Substitutions in a minibinder against a zebra mussel V-set protein

The surface covered by this binder was made of strand and loop residues, with a hydrophobic patch of valine, leucine and phenylalanine lying beside a stretch rich in acidic side chains. It belongs to an immunoglobulin V-set domain-containing protein from Dreissena polymorpha. All structures and binding outcomes described here were computed, and none was measured.

Target sequence: MQVRLTWAFFLTIVAIGHGRSVQGLSIKINSGRNITCGEDVTVACHNDVNGIVIQFASNHSVNYETIAECQFDVDPQLMDTRFKERFTVSQSCILRLRNFTERDSGTYRCAVLFNETKRVSDEVSCTNGM

Starting binder, 72 residues: MKFKPKASMKVPKEIADRVVEEMKEFFEGDDKVRIAALWENDYLEFRVYAREKELADKKMKEFEEYLKEVLQ

Computed backbone of the complex, before any changes:
């Protein structure tokens, strides 16, 4: 029956990812909010106009640190040496976090340059669930 | 060579809006630099990027001197 194939295909398609948007600024994370450590995670920031930084606050901190910057004509760069070996950032402002660990768990934020308040954030955390 | 080296300055939040306006004016049309302004928790961080570190530092020093003039 064609219905069974459609149903099985629907069951194997799981919506993966989460995100938020505010006034044309968006953050998208390609995973669930809680994952098993060791997976690859992407954090994508998008804004229509100005440059963006990607910021991070661990679960143990109330302060954000800028970890990547995406600006017109400036090479996208990882701003913190703790992240250079496992993280990359593209000119389209996609941060790829390879082999996600508990130290990478927390809140990621997209912040618009030249704008004090245009920010959007979302969380991702991992556990070693064996 | 792309814009990579930078110089940075931290500015108190109380004057941040004024500094952002002044830096846009000061650097207007200067194709040798790129600028960024980011509000942190307790301060504004201003950055000047250039193709060479020495140029970024020079431009930042020039802007600092300009700010002393216009903010006094």
């Amino acid at each position: 029956m064609q219905v069974r194939l459609t149903w099985a295909f629907f069951l194997t398609i799981v919506a993966i990812g989460h995100g938020r948007s505010v006034q044309g600024l968006s953050i998208k994370i390609n995973s669930g909010r809680n994952i098993t450590c060791g997976e690859d995670v992407t954090v994508a920031c998008h804004n229509d106009v100005n440059g963006i930084v990607i910021q991070f606050a661990s679960n143990h901190s109330v302060n954000y640190e800028t970890i990547a910057e995406c600006q017109f004509d400036v090479d996208p760069q990882l701003m913190d040496t703790r992240f250079k070996e496992r993280f990359t950032v593209s000119q389209s402002c996609i941060l790829r976090l390879r082999n996600f660990t508990e130290r990478d768990s927390g809140t990621y934020r997209c912040a618009v340059l030249f704008n004090e308040t245009k920010r959007v954030s979302d969380e991702v955390s991992c556990t070693n669930g064996m | 060579m792309k814009f990579k080296p930078k110089a940075s300055m931290k500015v108190p939040k109380e004057i941040a809006d004024r500094v952002v306006e002044e830096m846009k004016e000061f650097f207007e049309g200067d194709d040798k630099v790129r600028i960024a302004a980011l509000w942190e928790n307790d301060y504004l961080e201003f950055r000047v990027y250039a193709r060479e570190k020495e140029l970024a530092d020079k431009k930042m020093k020039e802007f600092e001197e300009y700010l002393k003039e216009v903010l006094q």

In the starting model, the binder's second strand ran along target V53, L113 and F114, and its first helix also leaned on F114. Its N-terminal segment and third strand met the acidic stretch around target E69, D73 and D75. Each mutant was made from the best design so far, called the incumbent, and every substitution was in the binder.

The first mutant combined K2D and L38E. Binder K2, in the N-terminal loop, had formed a salt bridge with target D75, while L38 on the second strand had rested against target V53 and L113. Evaluated against the target, the pair gave a predicted loss in affinity and was dropped. No reliable bound arrangement emerged. An acid facing D75 and a charge on the hydrophobic patch were both plausible liabilities, but their effects could not be separated.

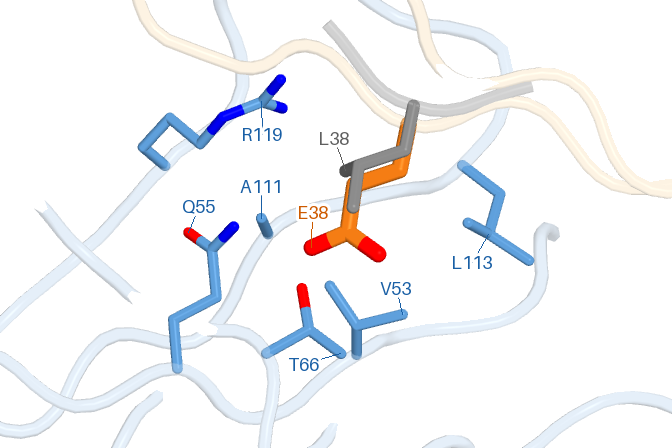
Binder L38E near target V53, T66 and L113, with the old side chain gray, the new one orange and target residues blue. In every panel, a dashed line is a polar contact in that particular model; some don't hold up in repeat predictions, and the text doesn't count them.

R51Y changed a loop arginine that had no consistent contact with the target. It appeared to have essentially no effect on predicted binding, and the starting design remained the incumbent. The tyrosine found no regular partner either, which probably explained the indifference, although binder K4 gained a hydrogen bond to target Q77 involving the backbone.

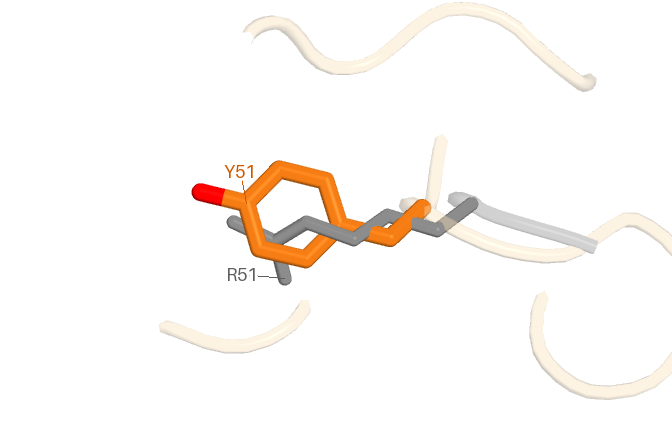
Binder R51Y, with no target residue near enough to draw.

L38I altered the second-strand leucine that lay against target V53 and L113. The mutant's predicted affinity was higher than the incumbent's, and it took over. Isoleucine kept both partners. Elsewhere, binder R47 reached target M79, binder N41 traded its hydrogen bond with target N63 for packing there and a bond to the backbone of target Y64, and binder W39 came off target F114. A beta-branched side chain suits a strand, so isoleucine may have steadied this segment while keeping it hydrophobic.

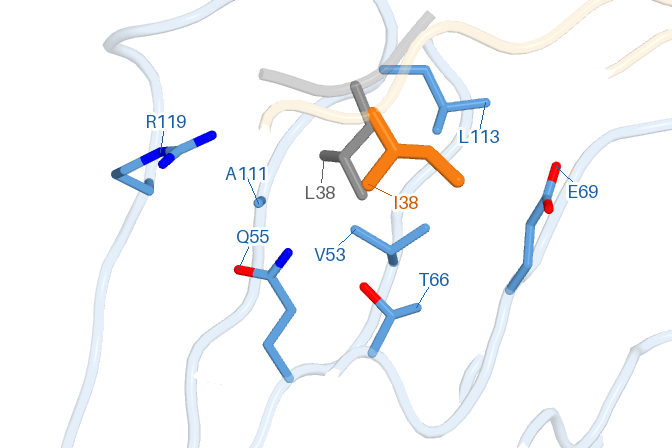
Binder L38I with target V53, T66, A111 and L113.

F3W enlarged a first-strand phenylalanine that had touched target D73 and V74 and made backbone hydrogen bonds with D73 and D75. Relative to the incumbent, it was predicted to be detrimental to binding and was not kept. The mutant could not be placed on the target with confidence. The larger indole may have kept the two backbones from pairing closely.

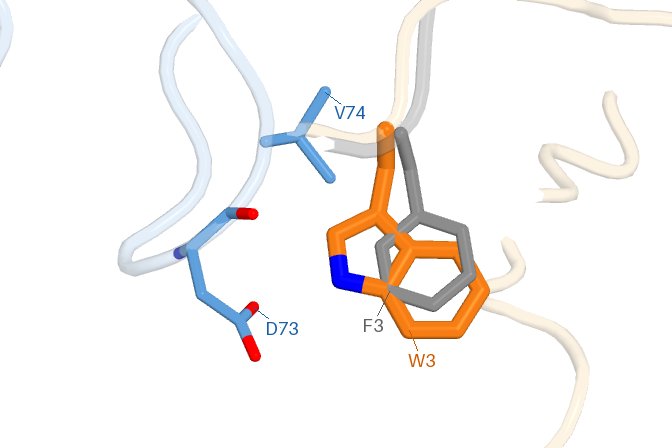
Binder F3W with target D73 and V74.

R47Y replaced the third-strand arginine that formed a salt bridge with target E69 and lay against target M79. The computed result was a large loss in affinity, leaving the incumbent in place. No trustworthy model of the new contacts was obtained. Arginine offers a positive charge at the end of a flexible chain, and a rigid, neutral ring was probably a poor replacement on this acidic surface.

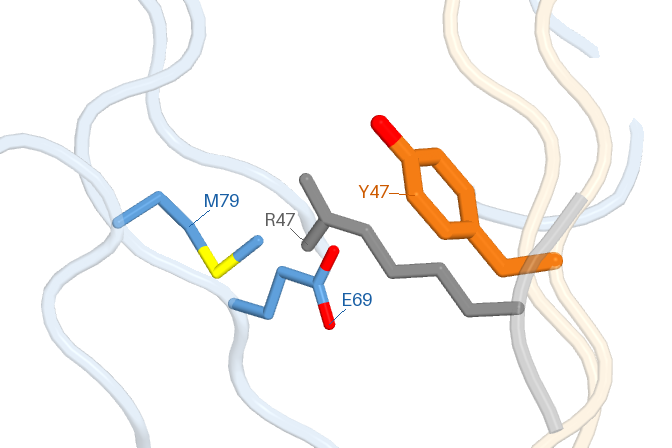
Binder R47Y with target E69 and M79.

E40G and Y49R were made together. Binder E40, on the second strand, had hydrogen-bonded to target T66, and Y49, on the third, had hydrogen-bonded to target E69 while touching E69 and V74. The pair appeared to impair predicted binding severely and was discarded. Its position on the target was uncertain. Glycine may have loosened the strand as well as removing a hydrogen-bonding side chain, and arginine, though opposite in charge to E69, lacks tyrosine's broad ring. Either could have been responsible.

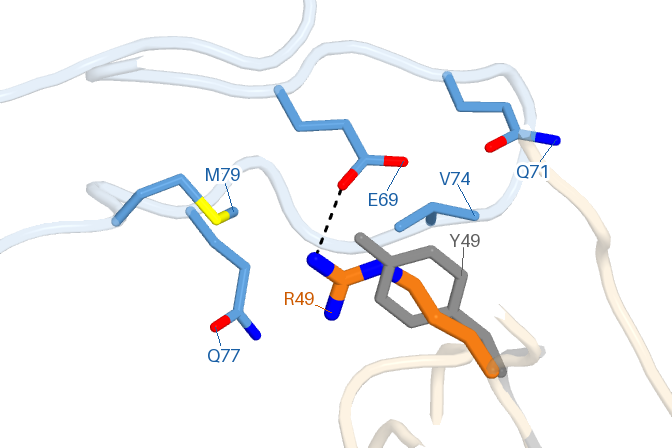
Binder Y49R with target E69, V74 and Q77.

A37K put a lysine in the second strand, where alanine had sat against target F114 and shared a backbone hydrogen bond with it. Modelled affinity was far lower than that of the incumbent, which stayed. There was no convincing complex to inspect, but a long, charged side chain plausibly fitted badly where the strand passed so close to an aromatic ring.

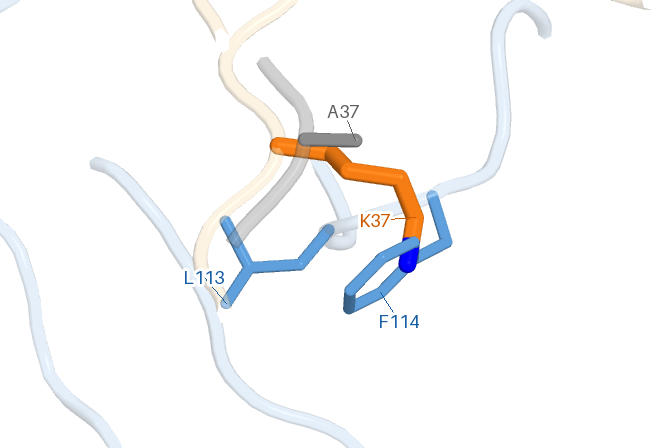
Binder A37K with target L113 and F114.

A36H changed the neighbouring alanine, which had touched target L113. It was predicted to be highly detrimental to binding and was set aside. The calculation did not settle on a bound arrangement. The methyl group probably occupied a tight space against L113 that could not take a bulkier, more polar ring.

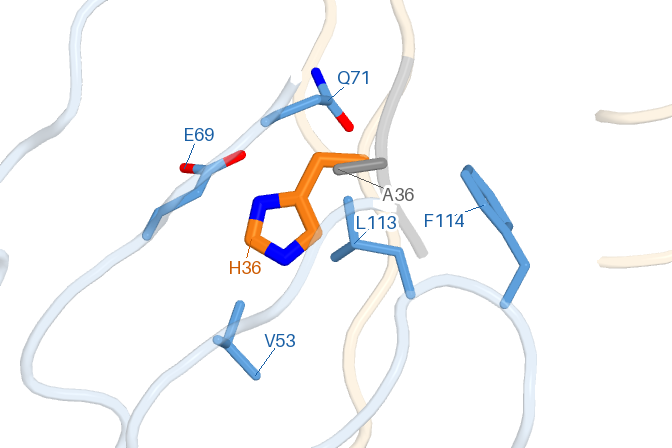
Binder A36H with target V53, Q71, L113 and F114.

The next mutant paired F46Q, on the third strand, with R51Y in the loop beyond it. Neither original residue had held a lasting contact with the target. The pair gave a computed gain in affinity, and both substitutions joined L38I in the incumbent. Neither new residue made a lasting contact in this model, though binder W39 returned to target F114. R51Y alone had been neutral in the starting design, which pointed toward F46Q or the combination, but F46Q was never tested alone. The contacts offered no clear mechanism.

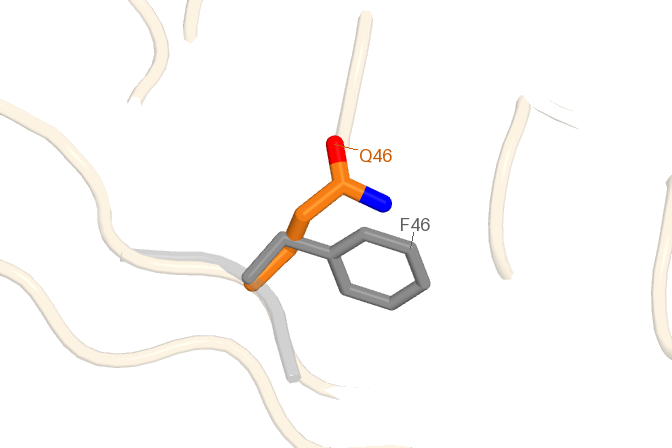
Binder F46Q, with no target residue near enough to draw.

F3L and A36V came together. Binder F3 had touched target D73 and V74 and paired its backbone with D73 and D75, while binder A36 had met target L113. The pair appeared to weaken predicted binding greatly and was not carried forward. No dependable complex was modelled. Losing the aromatic ring or crowding L113 could each have mattered, and the latter would agree with A36H, but neither substitution was isolated.

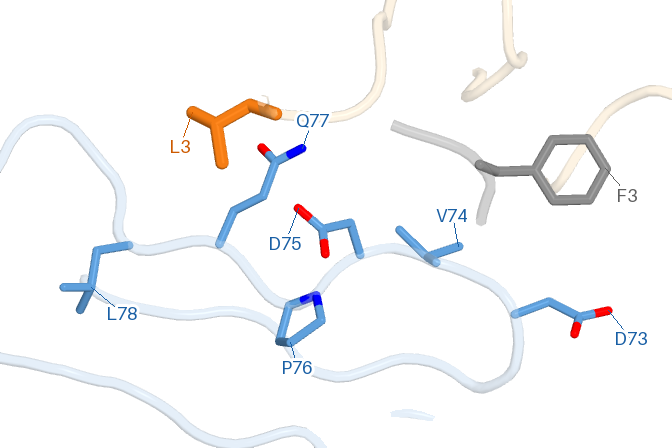
Binder F3L with target D73, V74, D75 and Q77.

I35A shortened a second-strand isoleucine that had pressed against target F114. The mutant's expected affinity was much lower than the incumbent's, so isoleucine stayed. The new contacts could not be established. Alanine probably left too little hydrophobic surface against F114, and it also favors strand structure less than isoleucine does.

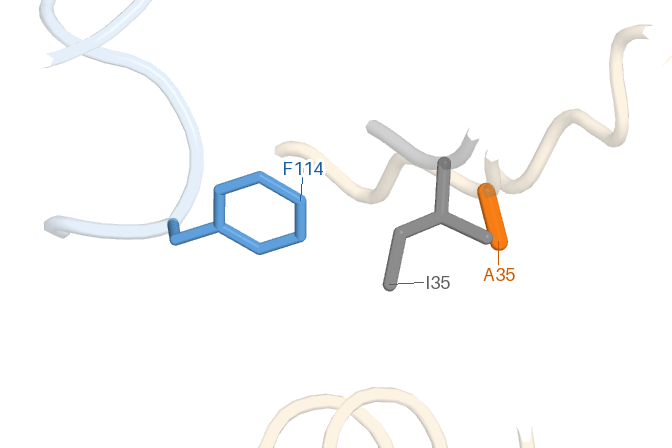
Binder I35A with target F114.

P5A replaced a first-strand proline with no regular partner on the target. It was predicted to be beneficial for binding and entered the incumbent. Alanine had no regular partner either, but the N-terminus shifted: binder M1 took over from F3 the backbone hydrogen bond with target D73 and the packing against D73 and V74. Proline restricts the backbone and lacks an amide hydrogen, so removing it may have let the segment line up more comfortably with the target loop.

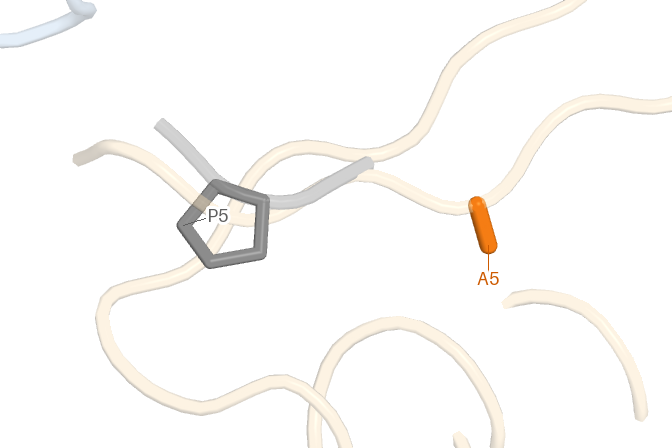
Binder P5A, with no target residue near enough to draw.

Y49V changed the third-strand tyrosine, which by then touched target E69, V74 and Q77 and hydrogen-bonded to E69. The calculation returned a large loss in affinity, and the incumbent stood. The mutant had no well-defined placement. Valine suits a strand but has neither the reach nor the hydroxyl of tyrosine. A need for that ring and hydroxyl would also fit the earlier mutant containing Y49R.

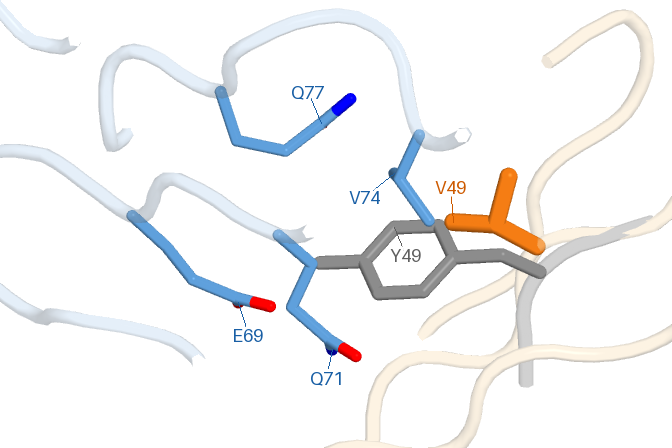
Binder Y49V with target E69, Q71, V74 and Q77.

K24M altered a first-helix lysine that had lain against target F114. It appeared to impair modelled binding sharply and was rejected. No credible bound structure resulted, and the old contact did not explain the loss, since methionine ought to suit an aromatic neighbour. Lysine's charge may have interacted favorably with the ring or with the acidic target more broadly.

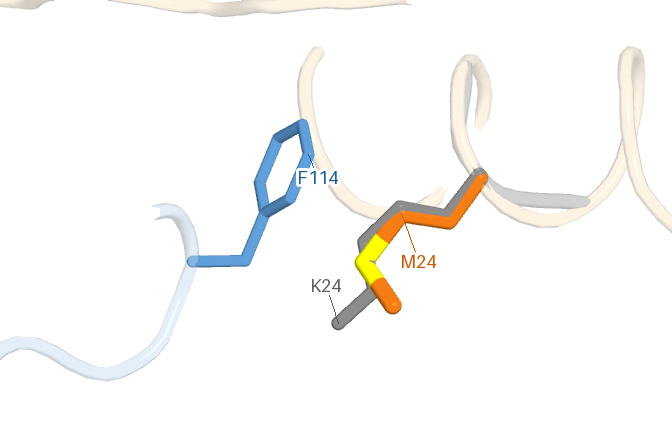
Binder K24M with target F114.

R34K exchanged one basic residue for another on the second strand, where arginine had touched target V74 and hydrogen-bonded to the backbone of target F72. Predicted affinity was about the same, and the incumbent kept its arginine. Lysine preserved the V74 contact without the hydrogen bond, suggesting that this bond added little as long as a long, positive side chain remained.

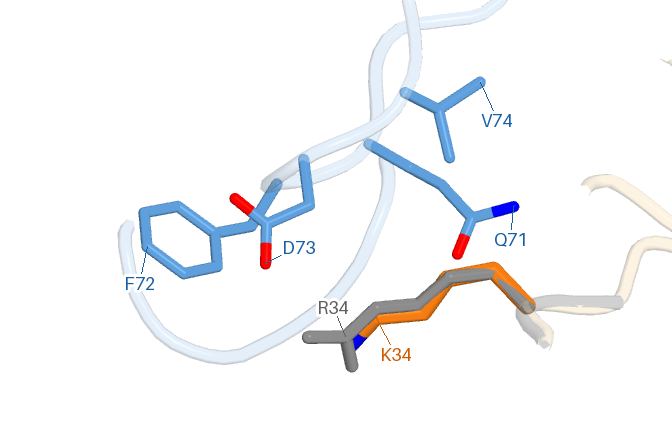
Binder R34K with target F72, D73 and V74.

K13E reversed the charge of a first-helix lysine that had only grazed target E116. Relative to the incumbent, it was expected to be strongly detrimental to binding and was dropped. Its interface could not be modelled reliably. So slight a contact hardly accounted for the loss, but charges act over a distance, and glutamate may have been repelled by E116 or have unsettled the binder itself.

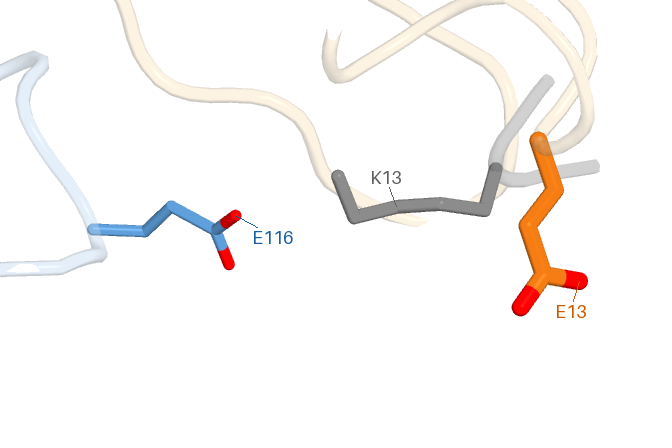
Binder K13E with target E116.

E45S replaced a third-strand glutamate that had no persistent contact with the target. The mutant showed a predicted gain in affinity and became the incumbent. Serine made no persistent contact either, so direct interactions did not explain the gain. Removing a negative charge may have eased repulsion from the acidic target surface.

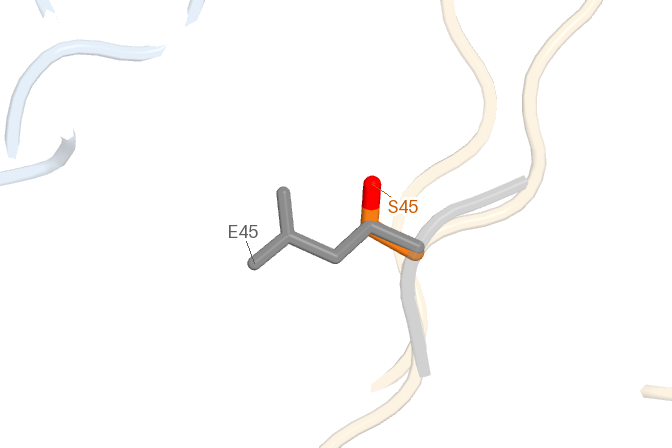
Binder E45S, with no target residue near enough to draw.

A37K was tried again in this incumbent, where the alanine only brushed target L113 and F114. It appeared to impair predicted binding severely, as before, and was not adopted. Once more the complex was poorly defined. The repeated result suggested that lysine was a poor fit here even when alanine's own contacts were light.

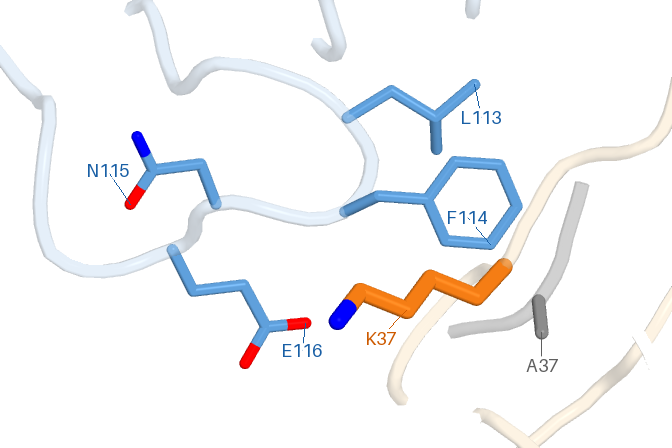
Binder A37K with target L113, F114, N115 and E116.

The best design overall carried P5A, L38I, E45S, F46Q and R51Y. It was predicted to bind far better than the starting design, and its interface was modelled with confidence.

Final binder: MKFKAKASMKVPKEIADRVVEEMKEFFEGDDKVRIAAIWENDYLSQRVYAYEKELADKKMKEFEEYLKEVLQ

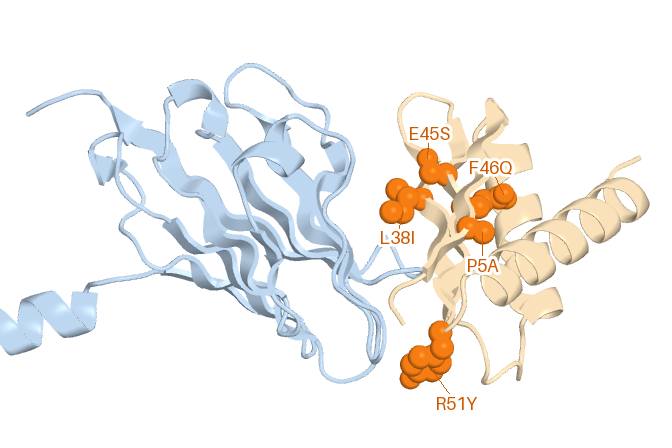
The whole final complex, with the target pale blue, the binder pale orange and the side chains that differ from the start as orange spheres.

On the hydrophobic patch, the predictions favored a closely fitting, nonpolar second strand. That meant a substantial hydrophobic side chain at binder position 35 against target F114, small alanines at 36 and 37, and isoleucine over leucine at 38, which finished against target V53 and T66. Binder V20 and K24 also covered F114, with lysine preferred to methionine at 24. Binder E40 hydrogen-bonded to target T66, though its contribution was never isolated.

On the acidic stretch, the predictions favored arginine at binder position 47, which finished against target Q77 and M79, and tyrosine at 49, hydrogen-bonded to target E69. Either arginine or lysine served at 34 beside target V74. At the binder's N-terminus, alanine was preferred to proline at 5, with M1 pairing its backbone with target D73 and D75. Binder Y51 also hydrogen-bonded to target D73 in the final model, although that substitution had been neutral alone. The predictions argued against adding bulk at binder positions 3, 36 and 37, trimming 35 or 49, removing the positive side chains at 24 and 47, and placing acidic residues at 13 or 45, even though those last two positions made little or no direct contact.